# Fitting a minibinder to a nuclear transport factor 2 family protein

A binder that lies across a beta sheet has to cover greasy side chains while accommodating the charged ones beside them. That is the problem posed by this target, a nuclear transport factor 2 family protein from Bacteroidota. All structures and binding outcomes here are computed predictions, with nothing measured in an assay.

Target sequence: MKHFIQQVFKEVLENPVFDELLIEKYFSKDYIQLVDHNQLNYEEFVLHIKKLKEKVAEQKMEIISHAENGNVIFTNHIAKSTLKNGNKVLHKVLAEFTIQDDKIIRCDELTLLVEGNHTEKNLGSEI

Starting binder, 65 residues: MLKRYSRDEILRIAEDMYRDFARAARRLGQDSPEAQEKLARVVARFLQLLLATGRLYVKGYRRRQ

Computed backbone of the complex, before any changes:
Amino acid sequence: MKHFIQQVFKEVLENPVFDELLIEKYFSKDYIQLVDHNQLNYEEFVLHIKKLKEKVAEQKMEIISHAENGNVIFTNHIAKSTLKNGNKVLHKVLAEFTIQDDKIIRCDELTLLVEGNHTEKNLGSEI
Amino acid sequence: MLKRYSRDEILRIAEDMYRDFARAARRLGQDSPEAQEKLARVVARFLQLLLATGRLYVKGYRRRQ
């Protein structure tokens, strides 16, 4: 399960090119993302990733620790982003992923902006 | 890396995770009442997973097979 999440991070998030087919490969059309007090459905998530690729030049994801049970994986991970304007952004993330039929159907996460300015706080969830 | 942890170690790991995130959130002004509640809920679910399995995978340690 960790390898599945690492592959998703690599192909969807660390990939500088927006590709909706990769999102469809790994995420259910019924996907719901809960980030802090925001909720995104699949289409809103796709738009979010598109906007992210317009702003971010490079992103690296690092899983610090994780625990798995059944079809659920919890990660403690770091997202390091270099924006196209050269600014550096670092988030600390606690995320619970639910996987069904080899696709992510739900992510419930808390993010903290550790480095960067407040206008970049919602980079991971902003539409 | 696969590690087995005692119940006391699991409780400490969850507490340390909560404190680490809570301290960071407070320092960075990201500790609204709603954010504090979300952090507590997320850590509680993580604790439940750890208690159910006794296992946590941590980057940087070599695993034995």
């Amino acid at each position: 399960m960790k390898h599945f999440i690492q592959q998703v991070f690599k192909e969807v998030l660390e990939n500088p090119v927006f590709d909706e087919l990769l999102i469809e490969k790994y995420f259910s059309k019924d996907y719901i993302q809960l980030v802090d007090h925001n909720q995104l459905n699949y289409e809103e998530f796709v738009l979010h990733i598109k906007k992210l690729k317009e702003k971010v030049a490079e992103q690296k994801m690092e899983i610090i620790s994780h625990a798995e049970n059944g079809n659920v994986i919890f990660t403690n991970h770091i997202a390091k982003s270099t924006l196209k304007n050269g600014n550096k952004v670092l988030h600390k993330v606690l995320a619970e992923f639910t996987i069904q039929d080899d696709k992510i159907i739900r992510c419930d996460e808390l993010t903290l902006l550790v480095e960067g300015n407040h206008t970049e706080k919602n980079l991971g969830s902003e539409i | 890396m696969l590690k087995r942890y005692s119940r006391d170690e699991i409780l400490r790991i969850a507490e340390d995770m909560y404190r680490d995130f809570a301290r960071a959130a407070r320092r960075l002004g990201q500790d609204s009442p709603e954010a504090q509640e979300k952090l507590a809920r997320v850590v509680a679910r993580f604790l439940q997973l750890l208690l159910a399995t006794g296992r946590l995978y941590v980057k940087g340690y070599r695993r034995r097979q």

Each round makes one or more swaps in the incumbent, the best design so far, and is judged against it.

## Helix 2 and the middle of the sheet

Is the V42L variant predicted to bind worse than the starting design?

No, far better. In the binder's helix 2, Val42 touches the target's Phe74 and Leu94. Leucine keeps both and also reaches Asp108, Glu109 and Leu110, although binder Phe21 loses some packing. The longer side chain probably fills space that valine leaves open. This variant becomes the incumbent.

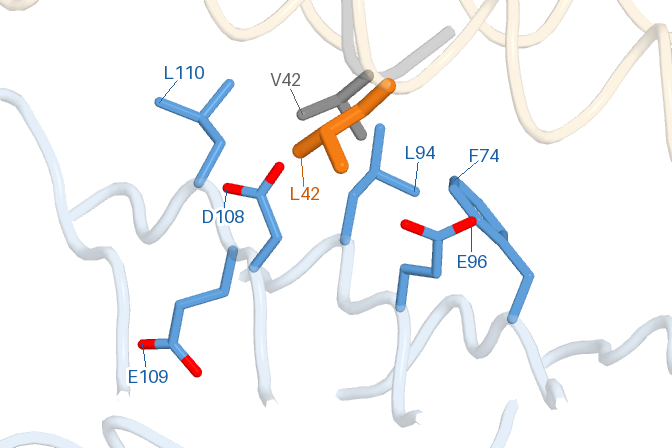
V42L, with the old side chain gray, the new one orange, and target residues including Phe74, Leu94 and Leu110 blue. Here and below, any dashes link polar atoms that lie close in one sampled model; the text follows the consensus of the predictions, so the two can differ.

What is the predicted effect of L28M, K38Y and L39I together?

Negative, so the incumbent stays. In helix 2, Tyr38 replaces lysine's salt bridge to target Asp108 with a hydrogen bond, while Ile39 still meets target Leu110. In helix 1, Met28 adds contact with target Leu113. The lost charge pair may matter, but the three swaps cannot be judged separately.

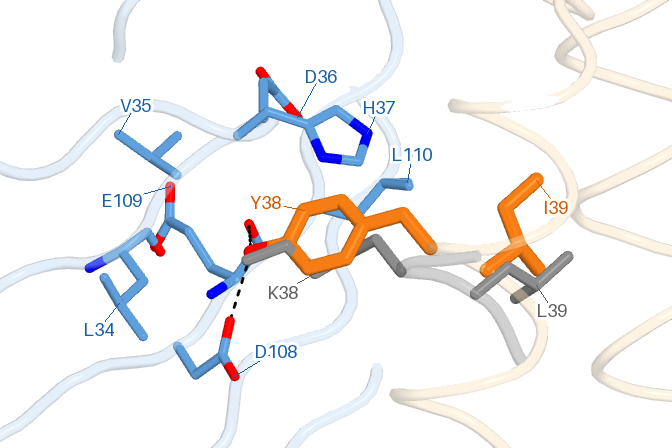
K38Y and L39I beside target Asp36, His37, Asp108 and Leu110.

Is L42R harmful or helpful in the model?

Very harmful, apparently, and leucine stays. Arginine forms a salt bridge with target Asp108 but gives up Phe74, Leu94, Glu109 and Leu110. Binder Gln30 also loses its hold on target Leu112 and Leu113. The long side chain seems to fit this space poorly, even with a partner for its charge.

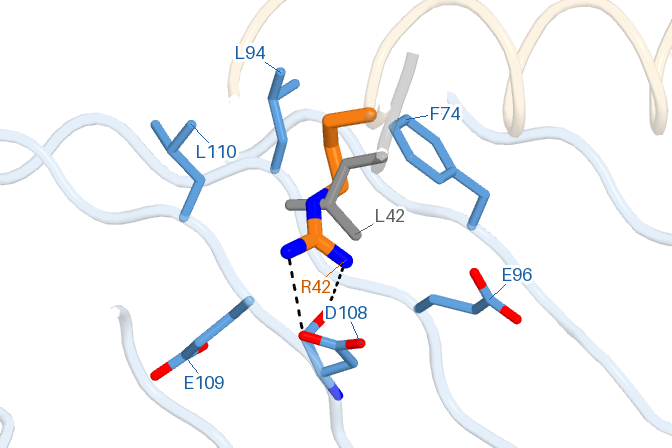
L42R among target Phe74, Leu94, Asp108 and Leu110.

## The connecting loop and helix 2

Should Q30W be avoided?

Yes, predicted binding drops sharply. From the loop between the binder's helices, Gln30 rests against target Leu112 and Leu113 and hydrogen-bonds to the latter's backbone. The tryptophan variant cannot be placed reliably, so its contacts are unknown. A bulky, rigid ring may be hard to accommodate here. Glutamine is retained.

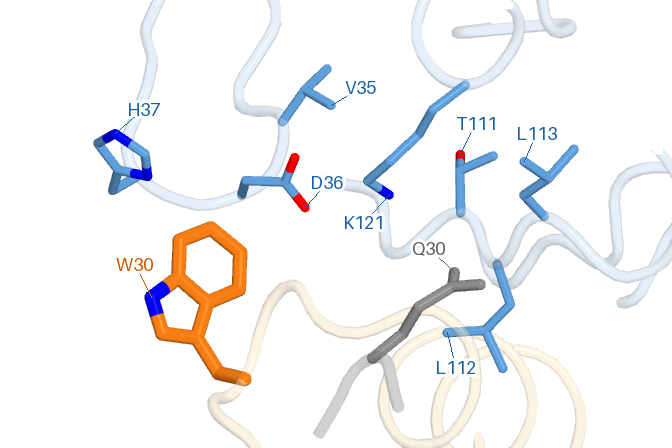
Q30W laid onto the incumbent's pose, near target Asp36, Leu112 and Leu113.

After L42F, is the binder expected to bind more or less avidly?

Much less avidly, it seems, and the swap is dropped. Leucine fits between target Phe74, Leu94 and Leu110, whereas phenylalanine yields no dependable model of the complex. The likely explanation is that its ring exceeds the room available.

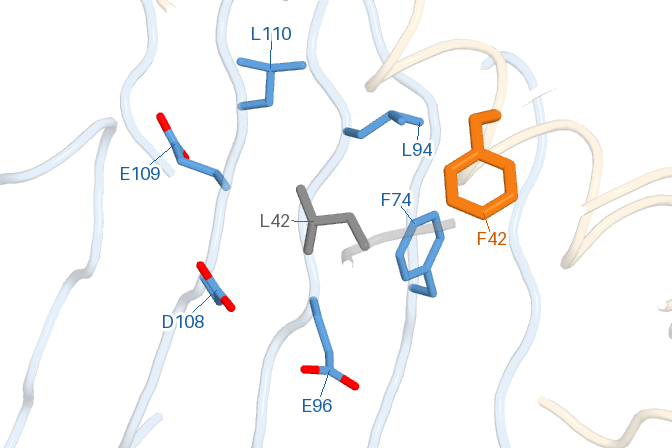
L42F laid onto the incumbent's pose, among target Phe74, Leu94 and Leu110.

With K38H, L39V and K59I, which way does predicted binding move, if at all?

Downward, leaving the incumbent in place. Binder His38 hydrogen-bonds to target Asp108 where lysine forms a salt bridge, and Val39 keeps contact with target Leu110. In the binder's tail, Ile59 preserves the backbone bond to target Ile64 but cannot pair with Glu62. The pose shifts too, and binder Asp20 parts from target Lys92. Lost salt bridges are a plausible cause, though no swap is isolated.

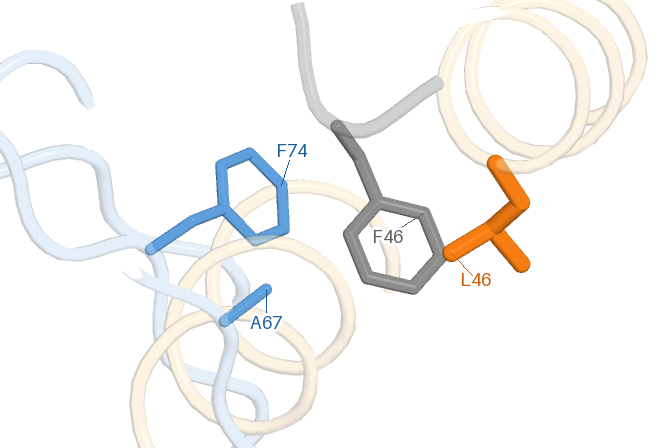
F46L laid onto the incumbent's pose, beside target Ala67 and Phe74.

Is a separate variant, F46L, predicted to bind worse than the same incumbent?

Yes, far worse. In helix 2, Phe46 lies against target Ala67 and Phe74. With leucine, the binder has no trustworthy placement, suggesting that this patch needs the broad face of an aromatic ring. Phenylalanine remains.

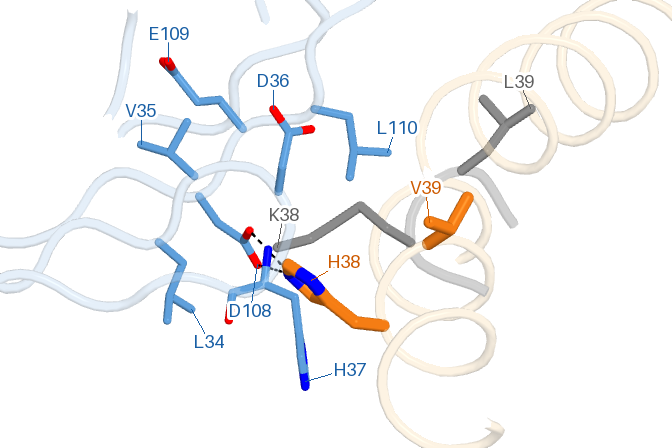
K38H and L39V beside target His37, Asp108 and Leu110.

## The flanks of the helices

How do A24E, V58E and Y61M affect computed binding?

Positively, and all three carry forward. In helix 1, position 24 trades contact with target Lys92 for Leu112. In the tail, position 58 still only grazes target Ile64 and Ser65, and position 61 makes no lasting contact either way. Binder Asp20 and Arg41 actually lose salt bridges, so the contacts do not explain the gain.

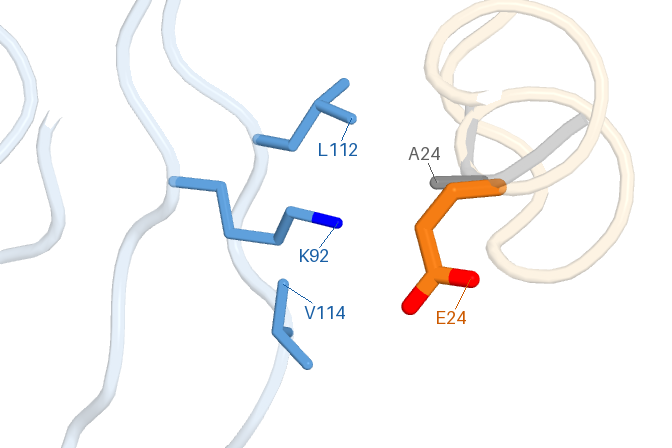
A24E near target Lys92, Leu112 and Val114.

Does L50A harm or help predicted binding?

It helps, apparently, and joins the incumbent. Both side chains merely brush target Ala67 from helix 2. Elsewhere, binder Leu2 gains contact with target His66 and Glu68, and binder Asp20 regains its salt bridge to target Lys92, while a few other contacts lapse. Removing bulk may let the binder settle more comfortably.

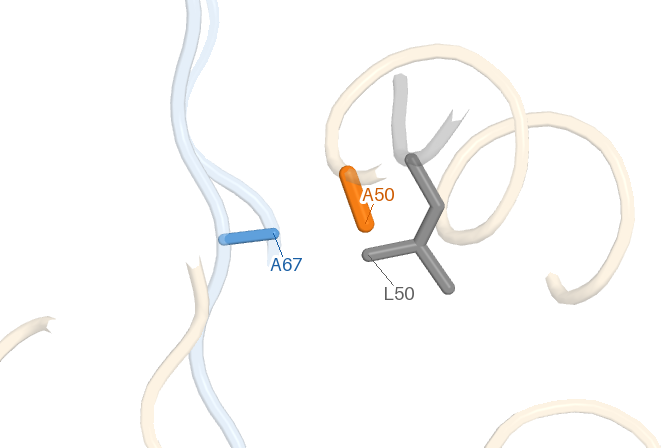
L50A beside target Ala67.

Is E24R a swap to avoid?

Not necessarily; it is predicted to be neutral. In this incumbent, Glu24 lies against target Lys92, and arginine does too, despite bringing two positive charges together. Charge here seems to count for little. Glutamate stays.

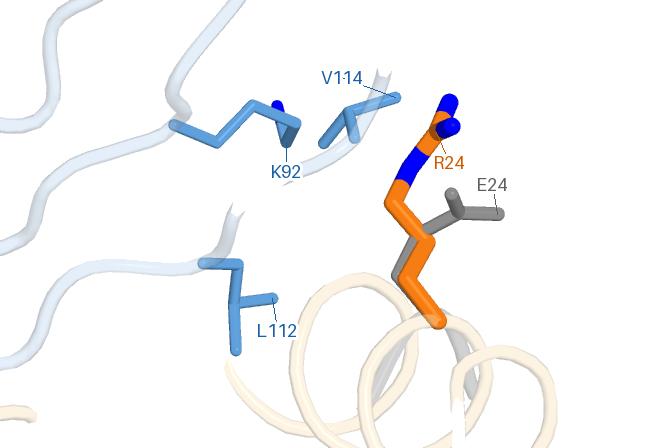
E24R near target Lys92, Leu112 and Val114.

## The central strands

After F21V, L42F and R45M, is modelled binding more or less avid?

Far less avid, it seems, and none is kept. The incumbent's Phe21 spans target Asn76, Lys92, Val93, Leu94 and Leu112, its Leu42 also meets Leu94, and its Arg45 pairs with target Glu96. The variant finds no convincing position. Since L42F is already very damaging alone, the cost of the other two swaps is unknown.

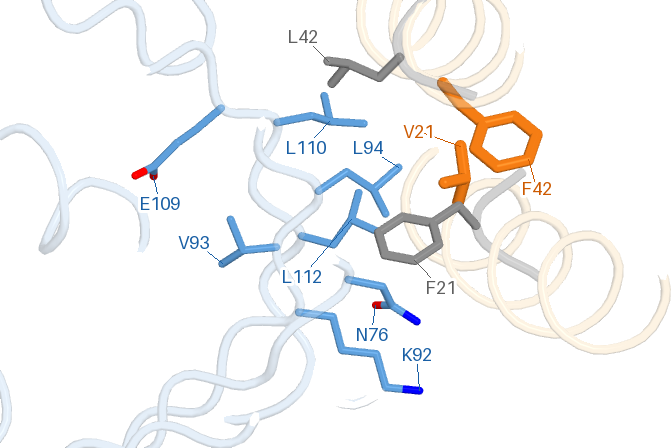
F21V and L42F laid onto the incumbent's pose, near target Lys92, Leu94, Leu110 and Leu112.

For L42D, what is the direction of any change in predicted binding?

There is no clear change, so leucine stays. Aspartate gives up packing against target Leu94, Glu109 and Leu110, touches Phe74, and sits near the like-charged Asp108. Those contacts do not explain the tolerance. Aspartate does resemble leucine in length and branching, so shape may matter more than greasiness, which would also fit the poorer results for valine, arginine and phenylalanine.

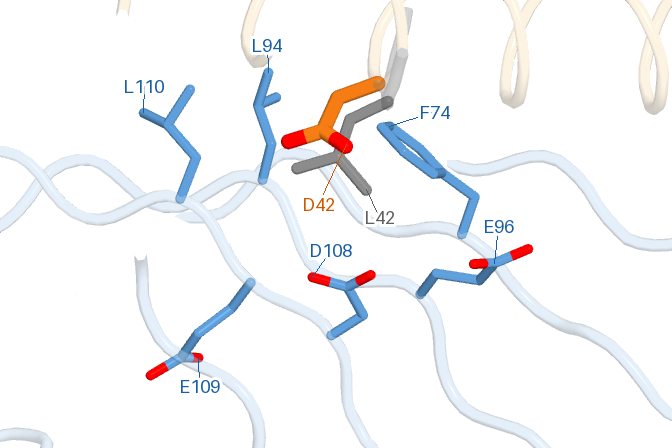
L42D among target Phe74, Leu94, Asp108 and Leu110.

## The loops and the rim

Is the L2E variant expected to bind worse than the incumbent?

No, it is about equivalent, and is not adopted. Near the binder's N terminus, Leu2 leans on target His66 and Glu68. Glutamate adds a hydrogen bond to His66 but approaches the negative charge of Glu68, and the two effects may cancel.

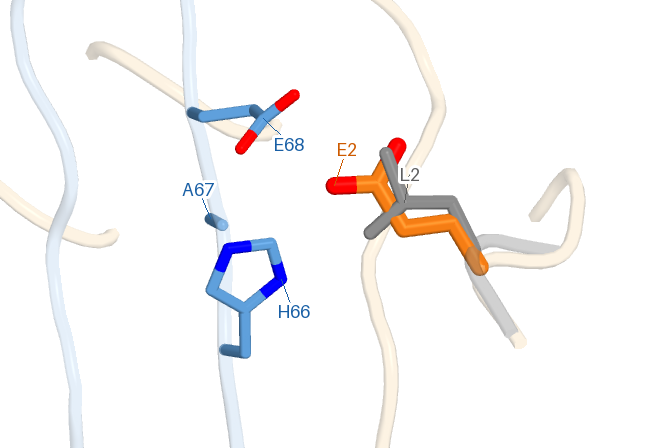
L2E beside target His66, Ala67 and Glu68.

What verdict describes the computed effect of L28M, T53Y and K59I?

Negative, and the incumbent stands. Binder Met28 adds target Leu113 to its Val114 contact, and Tyr53 in helix 2 meets target Asn69 as threonine does. Binder Ile59 touches target Ser65 but loses both the Glu62 salt bridge and the Ile64 backbone bond. That makes K59I a reasonable suspect, though binder Leu2 also loses its contacts.

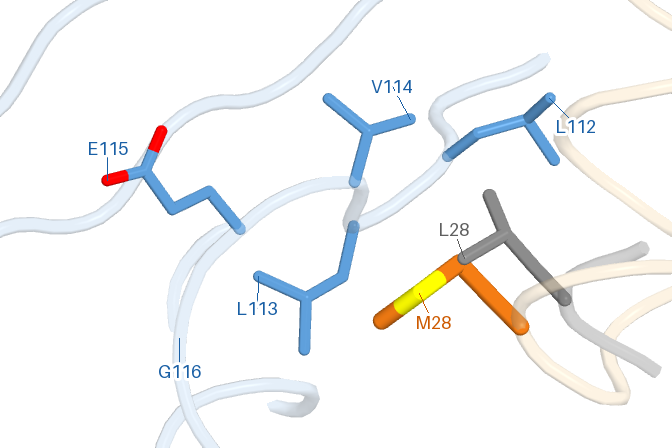
L28M near target Leu112, Leu113 and Val114.

Is E58V predicted to be harmful or helpful?

Neither, apparently, so Glu58 remains. Returning to valine removes a hydrogen bond to target Ser65 and leaves only glancing contact with Ile64 and Ser65. That bond seems dispensable, and V58E alone is unlikely to explain the earlier three-swap gain.

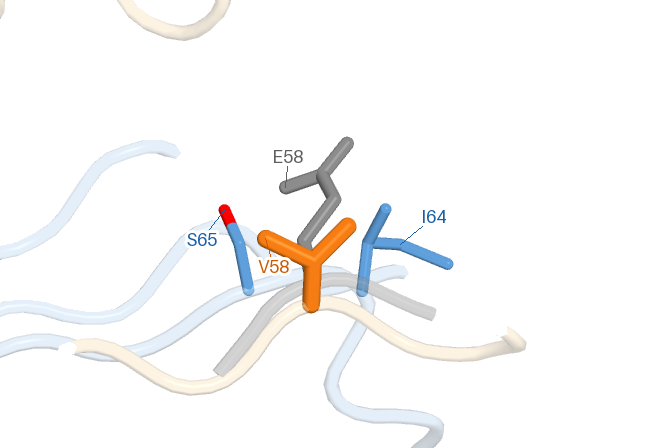
E58V beside target Ile64 and Ser65.

Do the predictions argue for avoiding L28A?

Not necessarily; it is neutral, and the incumbent is unchanged. Alanine loses leucine's packing against target Val114 and only skims Leu113. Binder Glu24 picks up contact with target Val114, which may compensate.

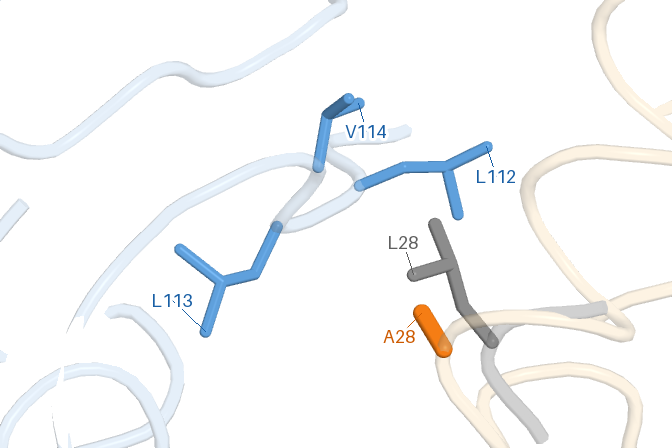
L28A near target Leu112, Leu113 and Val114.

After Q30R, does the modelled binder hold on more or less avidly?

Apparently neither, and glutamine stays. Arginine loses the backbone hydrogen bond to target Leu113, keeps contact with Leu112 and gains a salt bridge to Asp36. Unlike tryptophan, a flexible polar side chain seems able to find another partner from this loop.

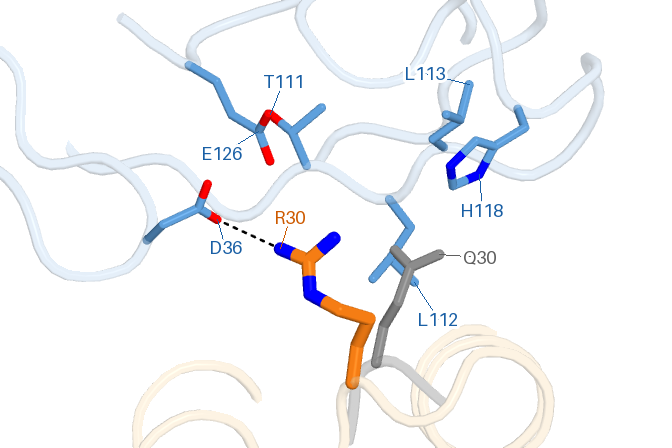
Q30R near target Asp36, Leu112 and Leu113.

With R41K, A50F and K59D, in which direction, if any, does predicted binding go?

Downward, so all three are dropped. In helix 2, Lys41 preserves the salt bridge to target Asp108, while Phe50 finds no stable contact. Binder Asp59 keeps the backbone bond to target Ile64 but loses lysine's packing and its salt bridge to Glu62. Either the charge reversal or renewed bulk at position 50 could contribute.

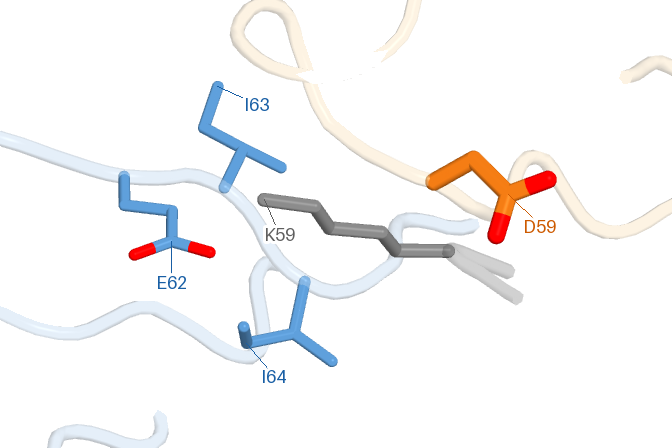
K59D beside target Glu62, Ile63 and Ile64.

## The whole interface

The best design carries A24E, V42L, L50A, V58E and Y61M, and is predicted to bind far better than the start, with a confidently modelled interface.

Final sequence: MLKRYSRDEILRIAEDMYRDFAREARRLGQDSPEAQEKLARLVARFLQLALATGRLYEKGMRRRQ

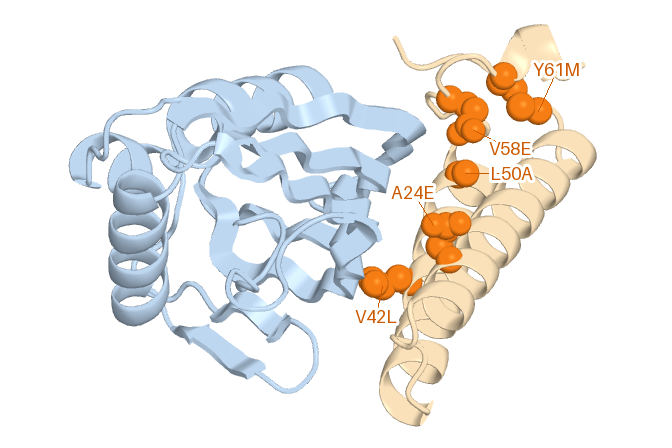
The final complex, with the target pale blue, the binder pale orange, and side chains that differ from the start as orange spheres.

The predictions favor a closely fitted center. Binder position 42 does best with a medium-sized side chain shaped like leucine, with aspartate tolerated, and position 46 prefers phenylalanine against target Ala67 and Phe74. Binder Phe21 covers a broad patch around target Leu94, although its contribution is never tested alone. Position 50 favors a small residue, and position 30 a flexible polar one.

Around that center, the favored design pairs binder Lys38 and Arg41 with target Asp108, binder Arg45 with target Glu96, and binder Lys59 with target Glu62, while the tail forms backbone bonds to target Ile64 and His66. Every variant replacing either lysine fares worse, always alongside other swaps, so keeping both is prudent. Binder positions 2, 24, 28 and 58 accept quite different side chains. The clearest things to avoid, by these predictions, are valine, arginine or phenylalanine at 42, tryptophan at 30, and leucine in place of the ring at 46.